Nanobody variants against the ribosomal silencing factor RsfS

Target, RsfS from Flavobacteriales: MVREVVNSEILLDNIINSIQEVKADDVCTIDLRNIDNNFCSYFVICNGTSNVHVNSIVGSIQKKISKKLREKPFNTEGESNGEWVLIDYVDIIVHVFQKKMRDYYNLEELWGDASIKKISSKINNEKIKK

Starting nanobody: QVQLVESGGGMVQPGGSLRLSCAASGFLFIFAIMSWVRRAPGKGPEWVSTITGFKGTTDYADSVKGRFTISRDNAKNTLYLQMNSLKPEDTALYYCAKGESPTDDEPAYWGQGTQVTVSS

Computed backbone of the complex, before any changes:
């Protein structure tokens, strides 16, 4: 029996699409393939406005990836306080932060030699309306 | 599933040294806040030291400051505690602990502990 092997590029594209659909803020990717890739090929980073919003983004990403690709994360951490949630898809690590925590940890600085791509969208640059 | 396995405990004379290790698996170690906590006979848990996942910022209880050094090897998923100038009051069961989230150092996961005994 041949089992389907999920390509990391396909997974990455679907994660980005899922994040855009849930209107997460300040989306970027860090390409680790040309650095030390012992952890994974990519980080995907975004933020929500509150712990509730962060957890909603996390849940929506996991639901969409499960529905579209039949992939479940190996592990998810940080949902209890919703300040920084890690979704571990093995080759791609998704980081969903509250803004203050993203600025404090500044993953982009630690991997400053990696290729960083900001994912533009009109929703990402707009204030959330009441 | 989080797994934490401590080792390196033993019996040592006052003034001696020991290095504790904690082998970690089941989570992204590099992002985890890791701590050492100890439990002396007849006492509750006492925080010893914490190291953050990223910047590797360390903090110590006053009782061990200057004598103990926490460190981590992210390539080996291993946490360490170097204990120098050991005193009888350092006698305790030493636990490796992981916080609930990358930003919360409150211990949520524990190993079984490794015994350190300091006596003549």
């Amino acid at each position: 029996m041949v089992r389907e092997v999920v390509n990391s590029e396909i997974l990455l594209d679907n994660i980005i699409n899922s994040i855009q659909e849930v209107k997460a803020d300040d989306v970027c990717t860090i390409d680790l393939r040309n650095i030390d890739n012992n952890f994974c090929s990519y980080f995907v980073i975004c933020n929500g406005t509150s712990n509730v919003h962060v957890n909603s983004i996390v849940g929506s990403i996991q639901k969409k990836i499960s529905k579209k690709l039949r992939e479940k994360p190996f592990n998810t951490e940080g949902e209890s306080n919703g300040e920084w949630v890690l979704i571990d898809y093995v080759d791609i690590i998704v980081h969903v932060f509250q803004k203050k925590m993203r600025d404090y940890y500044n993953l982009e600085e630690l991997w400053g030699d990696a290729s960083i791509k900001k994912i533009s969208s009109k929703i990402n640059n707009e204030k959330i309306k009441k | 599933q989080v797994q934490l396995v401590e080792s390196g405990g033993g019996m040592v004379q006052p003034g001696g040294s020991l290095r504790l290790s904690c082998a970690a698996s089941g989570f992204l170690f590099i992002f985890a806040i890791m701590s050492w906590v100890r439990r002396a006979p007849g006492k509750g848990p006492e925080w010893v030291s914490t190291i953050t996942g990223f910047k590797g910022t360390t903090d110590y209880a006053d009782s061990v400051k200057g004598r103990f050094t926490i460190s981590r090897d992210n390539a080996k998923n291993t946490l360490y505690l170097q204990m120098n100038s050991l005193k009888p009051e350092d006698t305790a069961l030493y636990y490796c602990a992981k916080g609930e989230s990358p930003t919360d150092d409150e211990p949520a996961y524990w190993g079984q502990g490794t015994q350190v005994t300091v006596s003549s």

Numbering runs sequentially along each chain, without an antibody scheme. The site was a hydrophobic strand surface on RsfS (Phe43, Trp84, Leu86, Ile93), bordered by loops and by the helical residues Tyr105 and Leu110. The binder covered it with Leu28, Ile30 and Phe31 of CDR1, Phe54 of CDR2 and Pro102 of CDR3. Binder Lys98 formed a salt bridge with target Glu77, and binder Thr103 hydrogen-bonded to target Asn81 and Glu83.

All structures were computed, so every binding effect is a prediction rather than a measurement. Each mutant was compared with its parent, the best design up to that point.

1. Bearing Gly26Asn/Phe31Arg, the binder was predicted to bind far less strongly. In the parent, Phe31 lay against target Phe43, Trp84, Leu86, His95 and Trp111, while Gly26 only grazed the surface. The mutant could not be placed reliably. A charge in that hydrophobic patch was a likely cause, though neither substitution was tested alone.

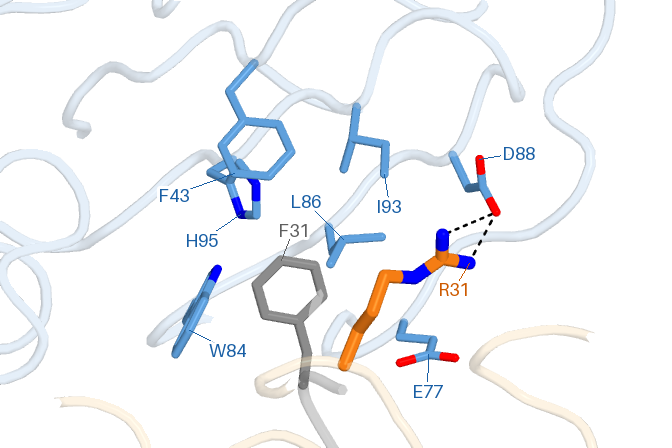
Phe31Arg, with the old side chain gray, the new one orange, and target residues including Phe43, Trp84 and Leu86 blue. Only one of the repeated predictions is pictured each time, with dashes for its possible hydrogen bonds; the text goes by what most predictions agree on, which may be fewer bonds.

2. Carrying Ser101Arg/Pro102Ala, the binder was severely impaired in predicted binding relative to the parent. Ser101 had rested on target Gly78, and Pro102 on target Trp84 and Leu86. No dependable complex emerged. Arginine may have crowded the target loop, or alanine may have loosened CDR3.

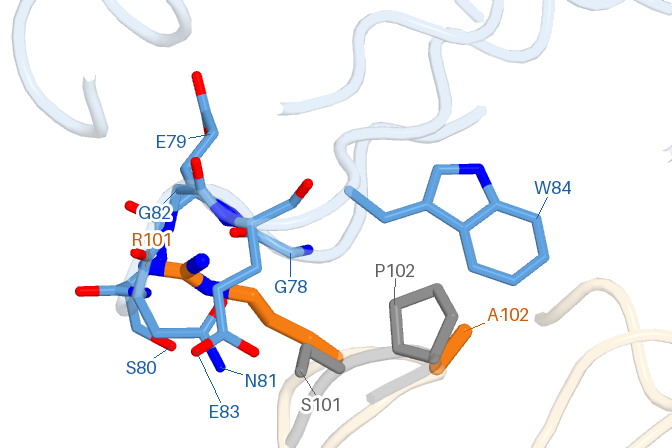
Ser101Arg/Pro102Ala laid onto the parent's pose, beside target Gly78 through Trp84.

3. With Phe31Asn/Phe54Leu, the complex was expected to be much less stable. Both phenylalanines had contacted target Trp84 and Trp111, and without them the binding geometry was uncertain. A small polar asparagine seemed ill suited to this aromatic surface, but its effect could not be separated from the leucine's.

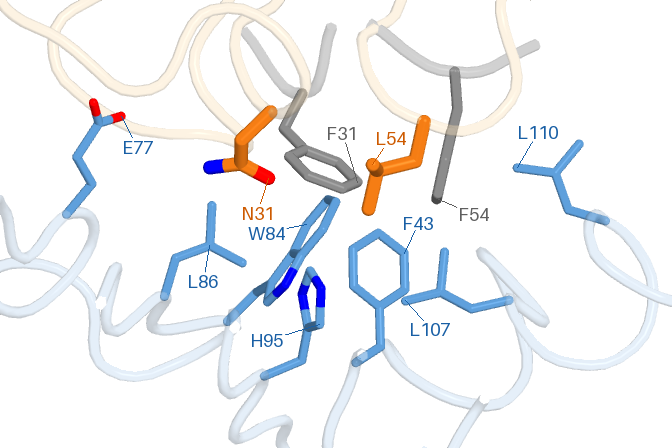
Phe31Asn/Phe54Leu with target Phe43, Trp84, Leu86, Leu107 and Leu110.

4. Modelling of Phe27His/Pro102Met indicated greatly impaired binding. Phe27 had only brushed target Asn75 and Glu77, whereas Pro102 sat on target Trp84 and Leu86. Loss of the proline was therefore a plausible cause, although there was no trustworthy pose to check this against.

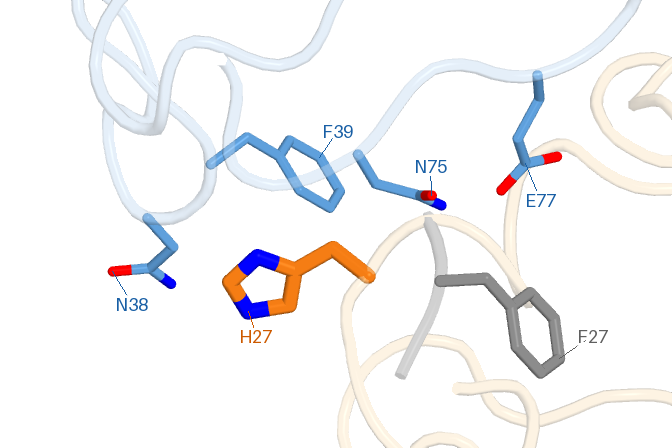
Phe27His superimposed on the parent's pose, near target Phe39, Asn75 and Glu77.

5. Bearing Gly26Leu/Lys55Phe, the binder was predicted to bind more strongly. Lys55 had scarcely reached target Tyr104, but Phe55 packed against both it and Tyr105, as suits an aromatic ring. Leu26, like the glycine, only skimmed target Phe74 and Asn75, while the backbone of binder Leu28 gained a hydrogen bond to target Glu77. Either substitution could have contributed, and both were carried forward.

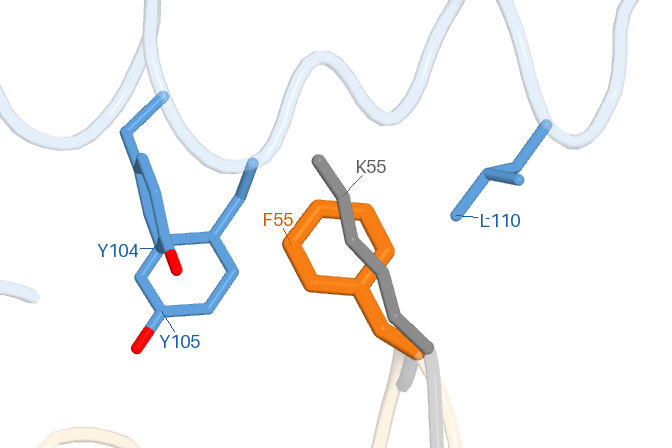
Lys55Phe with target Tyr104, Tyr105 and Leu110.

6. Carrying Phe54Val, the binder was greatly improved over the parent in computed binding. Valine kept the contacts with target Tyr105, Leu107 and Leu110 and exchanged Trp111 for Trp84. That exchange hardly explained so large a gain, but a compact side chain may have fitted better among these bulky residues. This mutant became the parent.

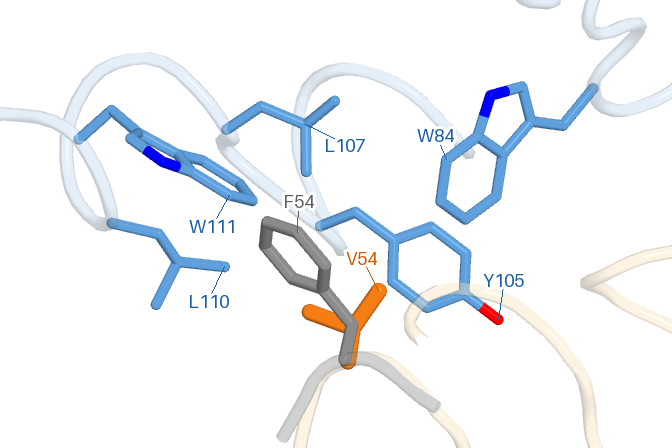
Phe54Val among target Trp84, Tyr105, Leu107, Leu110 and Trp111.

7. With Leu28Val/Pro102Asn, the modelled complex was far less stable. Leu28 had reached target Leu86, Asp88 and Ile93, and Pro102 had also covered target Leu86. The mutant had no well-defined placement, perhaps because shortening one side chain and making the other polar undermined packing on the same strand.

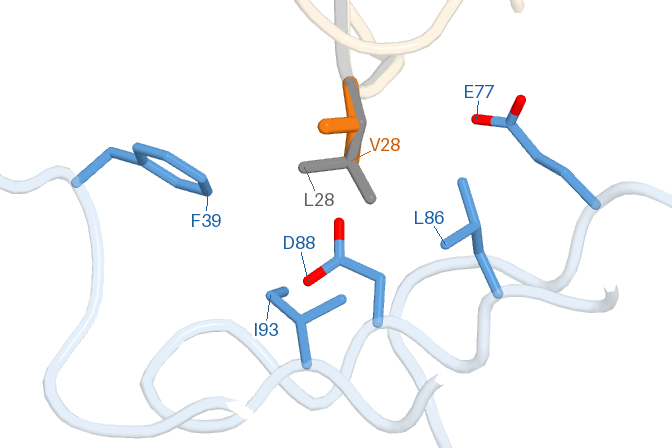
Leu28Val laid onto the parent's pose, with target Leu86, Asp88 and Ile93.

8. Modelling of Gly99Ala/Ser101Gly indicated improved binding. Position 99 made no lasting target contact before or after, and position 101 stayed marginal. Between them, however, binder Glu100 now settled against target Gly78 and hydrogen-bonded to its backbone. Moving the flexible glycine probably reshaped CDR3, and both substitutions passed into the new parent.

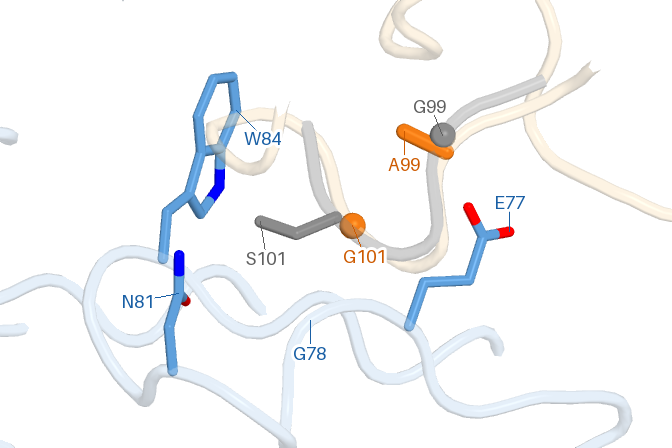
Gly99Ala/Ser101Gly near target Glu77, Gly78, Asn81 and Trp84.

9. Bearing Phe31Met/Phe55Ser, the binder was predicted to bind much more weakly. Met31 stayed in the hydrophobic patch but lost target Phe39 and His95, and Ser55 gave up target Tyr104 and Tyr105. Binder Leu28 also lost its backbone hydrogen bond and its packing on target Leu86 and Asp88. Removing either ring could have been costly.

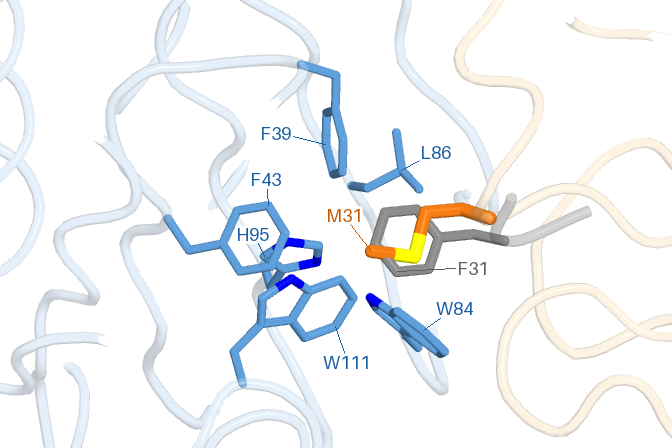
Phe31Met with target Phe39, Phe43, Trp84, Leu86, His95 and Trp111.

10. Carrying Phe31Glu/Gly101Ser, the binder fell far below the parent in predicted binding. Glu31 contacted only target Trp84 and Leu107, while binder Leu28 traded target Leu86 and Asp88 for Phe39 and Phe43 and lost its hydrogen bond. Ser101 remained peripheral. Burying a carboxylate is unfavorable, which made Glu31 the likelier cause.

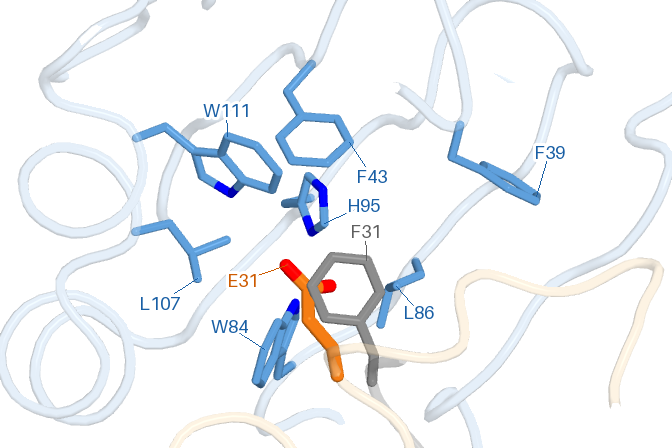
Phe31Glu with target Phe43, Trp84, Leu86 and Leu107.

11. With Thr103His/Asp104Tyr, the complex was expected to be less stable. His103 kept the hydrogen bond to target Glu83, replaced the one to Asn81 with one to Tyr105, and reached target Met101. Binder position 104 only brushed target Asn81 in either form. The added contacts apparently did not offset the losses, which included the hydrogen bond from binder Leu28.

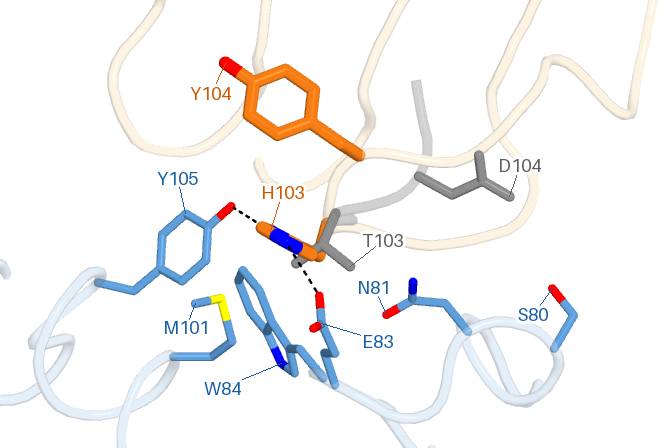
Thr103His/Asp104Tyr with target Asn81, Glu83, Trp84, Met101 and Tyr105.

12. Modelling of Pro102Leu indicated impaired binding. Leucine retained target Trp84 and Leu86 and added Glu77, yet binder Leu28 and Glu100 lost their hydrogen bonds to target Glu77 and Gly78, and binder Leu26 lost its packing on target Phe74. This suggested that proline supplied loop geometry as well as hydrophobic surface.

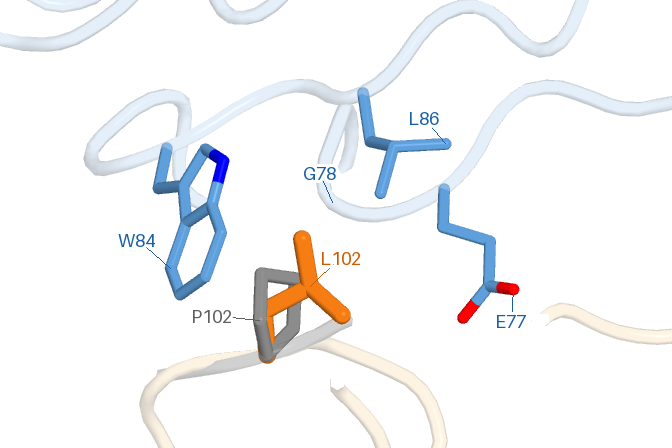
Pro102Leu with target Glu77, Gly78, Trp84 and Leu86.

13. Bearing Glu100Asn/Thr103Leu, the binder was predicted to bind less strongly. Glu100 had hydrogen-bonded to target Gly78 and Ser80, whereas the shorter asparagine hardly reached that loop. Leu103 added packing on target Met101 but lacked a hydroxyl for target Asn81 and Glu83, and the binder's Leu28 hydrogen bond went too. This edge of the site seemed to need polar partners.

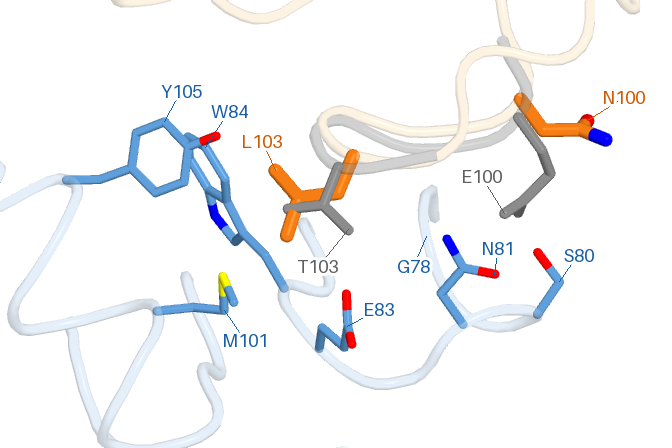
Glu100Asn/Thr103Leu with target Gly78, Ser80, Asn81 and Glu83.

14. Carrying Phe55Arg/Pro102Val, the binder was heavily impaired in computed binding. Arg55 hydrogen-bonded to the backbone of target Tyr104 and Tyr105 instead of packing against them. Val102 kept the proline's partners, but binder Glu100 came away from target Gly78 and binder Leu28 lost its hydrogen bond. Lost aromatic packing and an altered CDR3 may both have mattered.

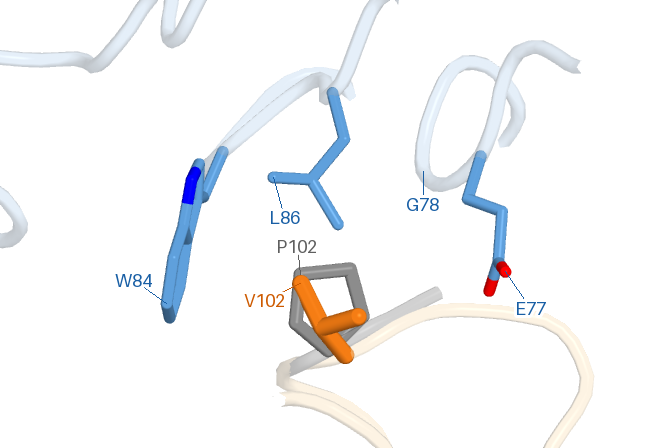
Pro102Val with target Glu77, Gly78, Trp84 and Leu86.

15. With Phe55Met/Glu100Tyr, the modelled complex was less stable. Met55 still lay on the target tyrosines, and Tyr100 covered target Gly78 and Ser80 without the glutamate's hydrogen bonds. Binder Leu28 lost its bond to target Glu77 and its packing on Leu86. Simply covering the same residues appeared insufficient.

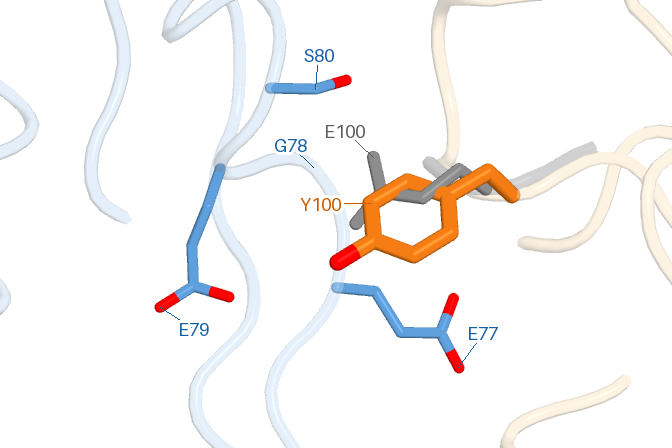
Glu100Tyr beside target Glu77, Gly78, Glu79 and Ser80.

16. Modelling of Phe55Ile indicated impaired binding. Isoleucine still met target Tyr104 and Tyr105, but binder Leu28 again lost its hydrogen bond and its packing on target Leu86. As a lone substitution, it suggested that a flat ring suited the tyrosines better than a branched aliphatic group.

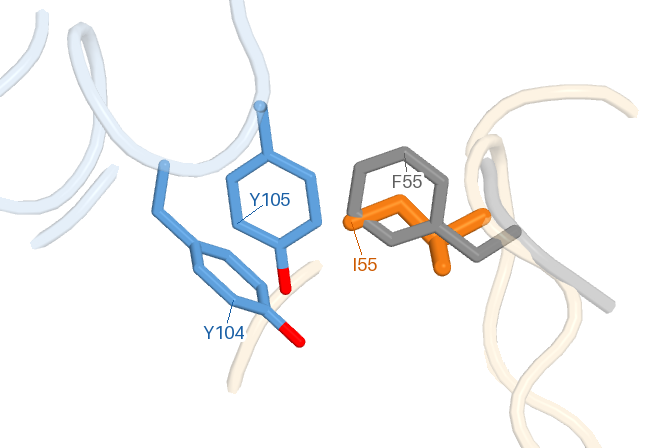
Phe55Ile with target Tyr104 and Tyr105.

17. Bearing Phe55Leu/Pro102Arg, the binder was predicted to bind far less strongly. No reliable bound arrangement was found. The pair removed the ring from target Tyr104 and Tyr105 and put a long, charged side chain where proline had met target Trp84 and Leu86, and either change could have hurt.

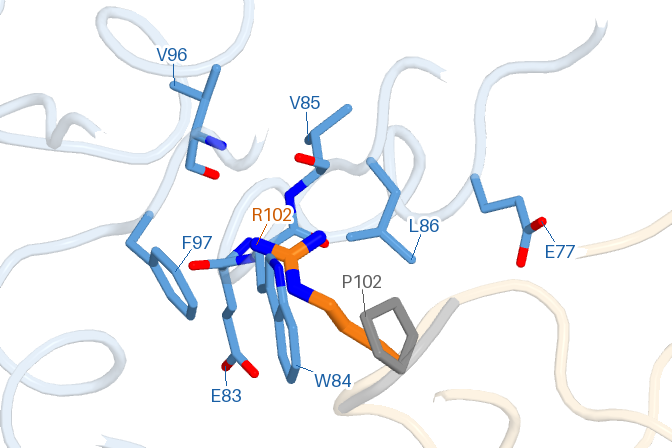
Pro102Arg overlaid on the parent's pose, with target Glu77, Trp84 and Leu86.

The best design overall was mutant 8, which carried Gly26Leu/Phe54Val/Lys55Phe/Gly99Ala/Ser101Gly. Its interface was modelled with confidence, and its predicted binding was far better than that of the starting nanobody.

Final sequence: QVQLVESGGGMVQPGGSLRLSCAASLFLFIFAIMSWVRRAPGKGPEWVSTITGVFGTTDYADSVKGRFTISRDNAKNTLYLQMNSLKPEDTALYYCAKAEGPTDDEPAYWGQGTQVTVSS

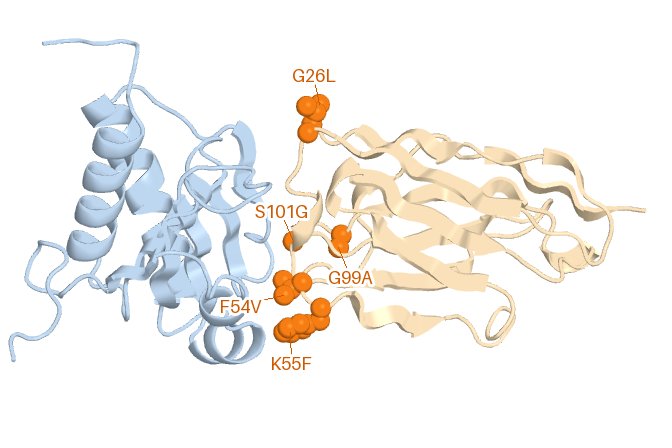
The whole final complex, with the target pale blue, the binder pale orange and the side chains that differ from the start as orange spheres.

The predictions favored a hydrophobic core on the target strands, made of binder Leu28, an aromatic Phe31 and a rigid Pro102. In CDR2 they favored a compact valine at 54 against target Trp84 and Tyr105, and phenylalanine at 55 against target Tyr104 and Tyr105. Toward the polar edge, the preferred design kept the Lys98 salt bridge, the Leu28 backbone hydrogen bond and hydrogen-bonding side chains at binder positions 100 and 103, with Ala99 and Gly101 probably setting the loop's shape.

Single substitutions argued against phenylalanine at binder position 54, isoleucine at 55 and leucine at 102. On the weaker evidence of paired substitutions, the predictions also disfavored replacing Phe31, putting polar or charged residues at 102, and trading the hydrogen bonds of Glu100 or Thr103 for bulk.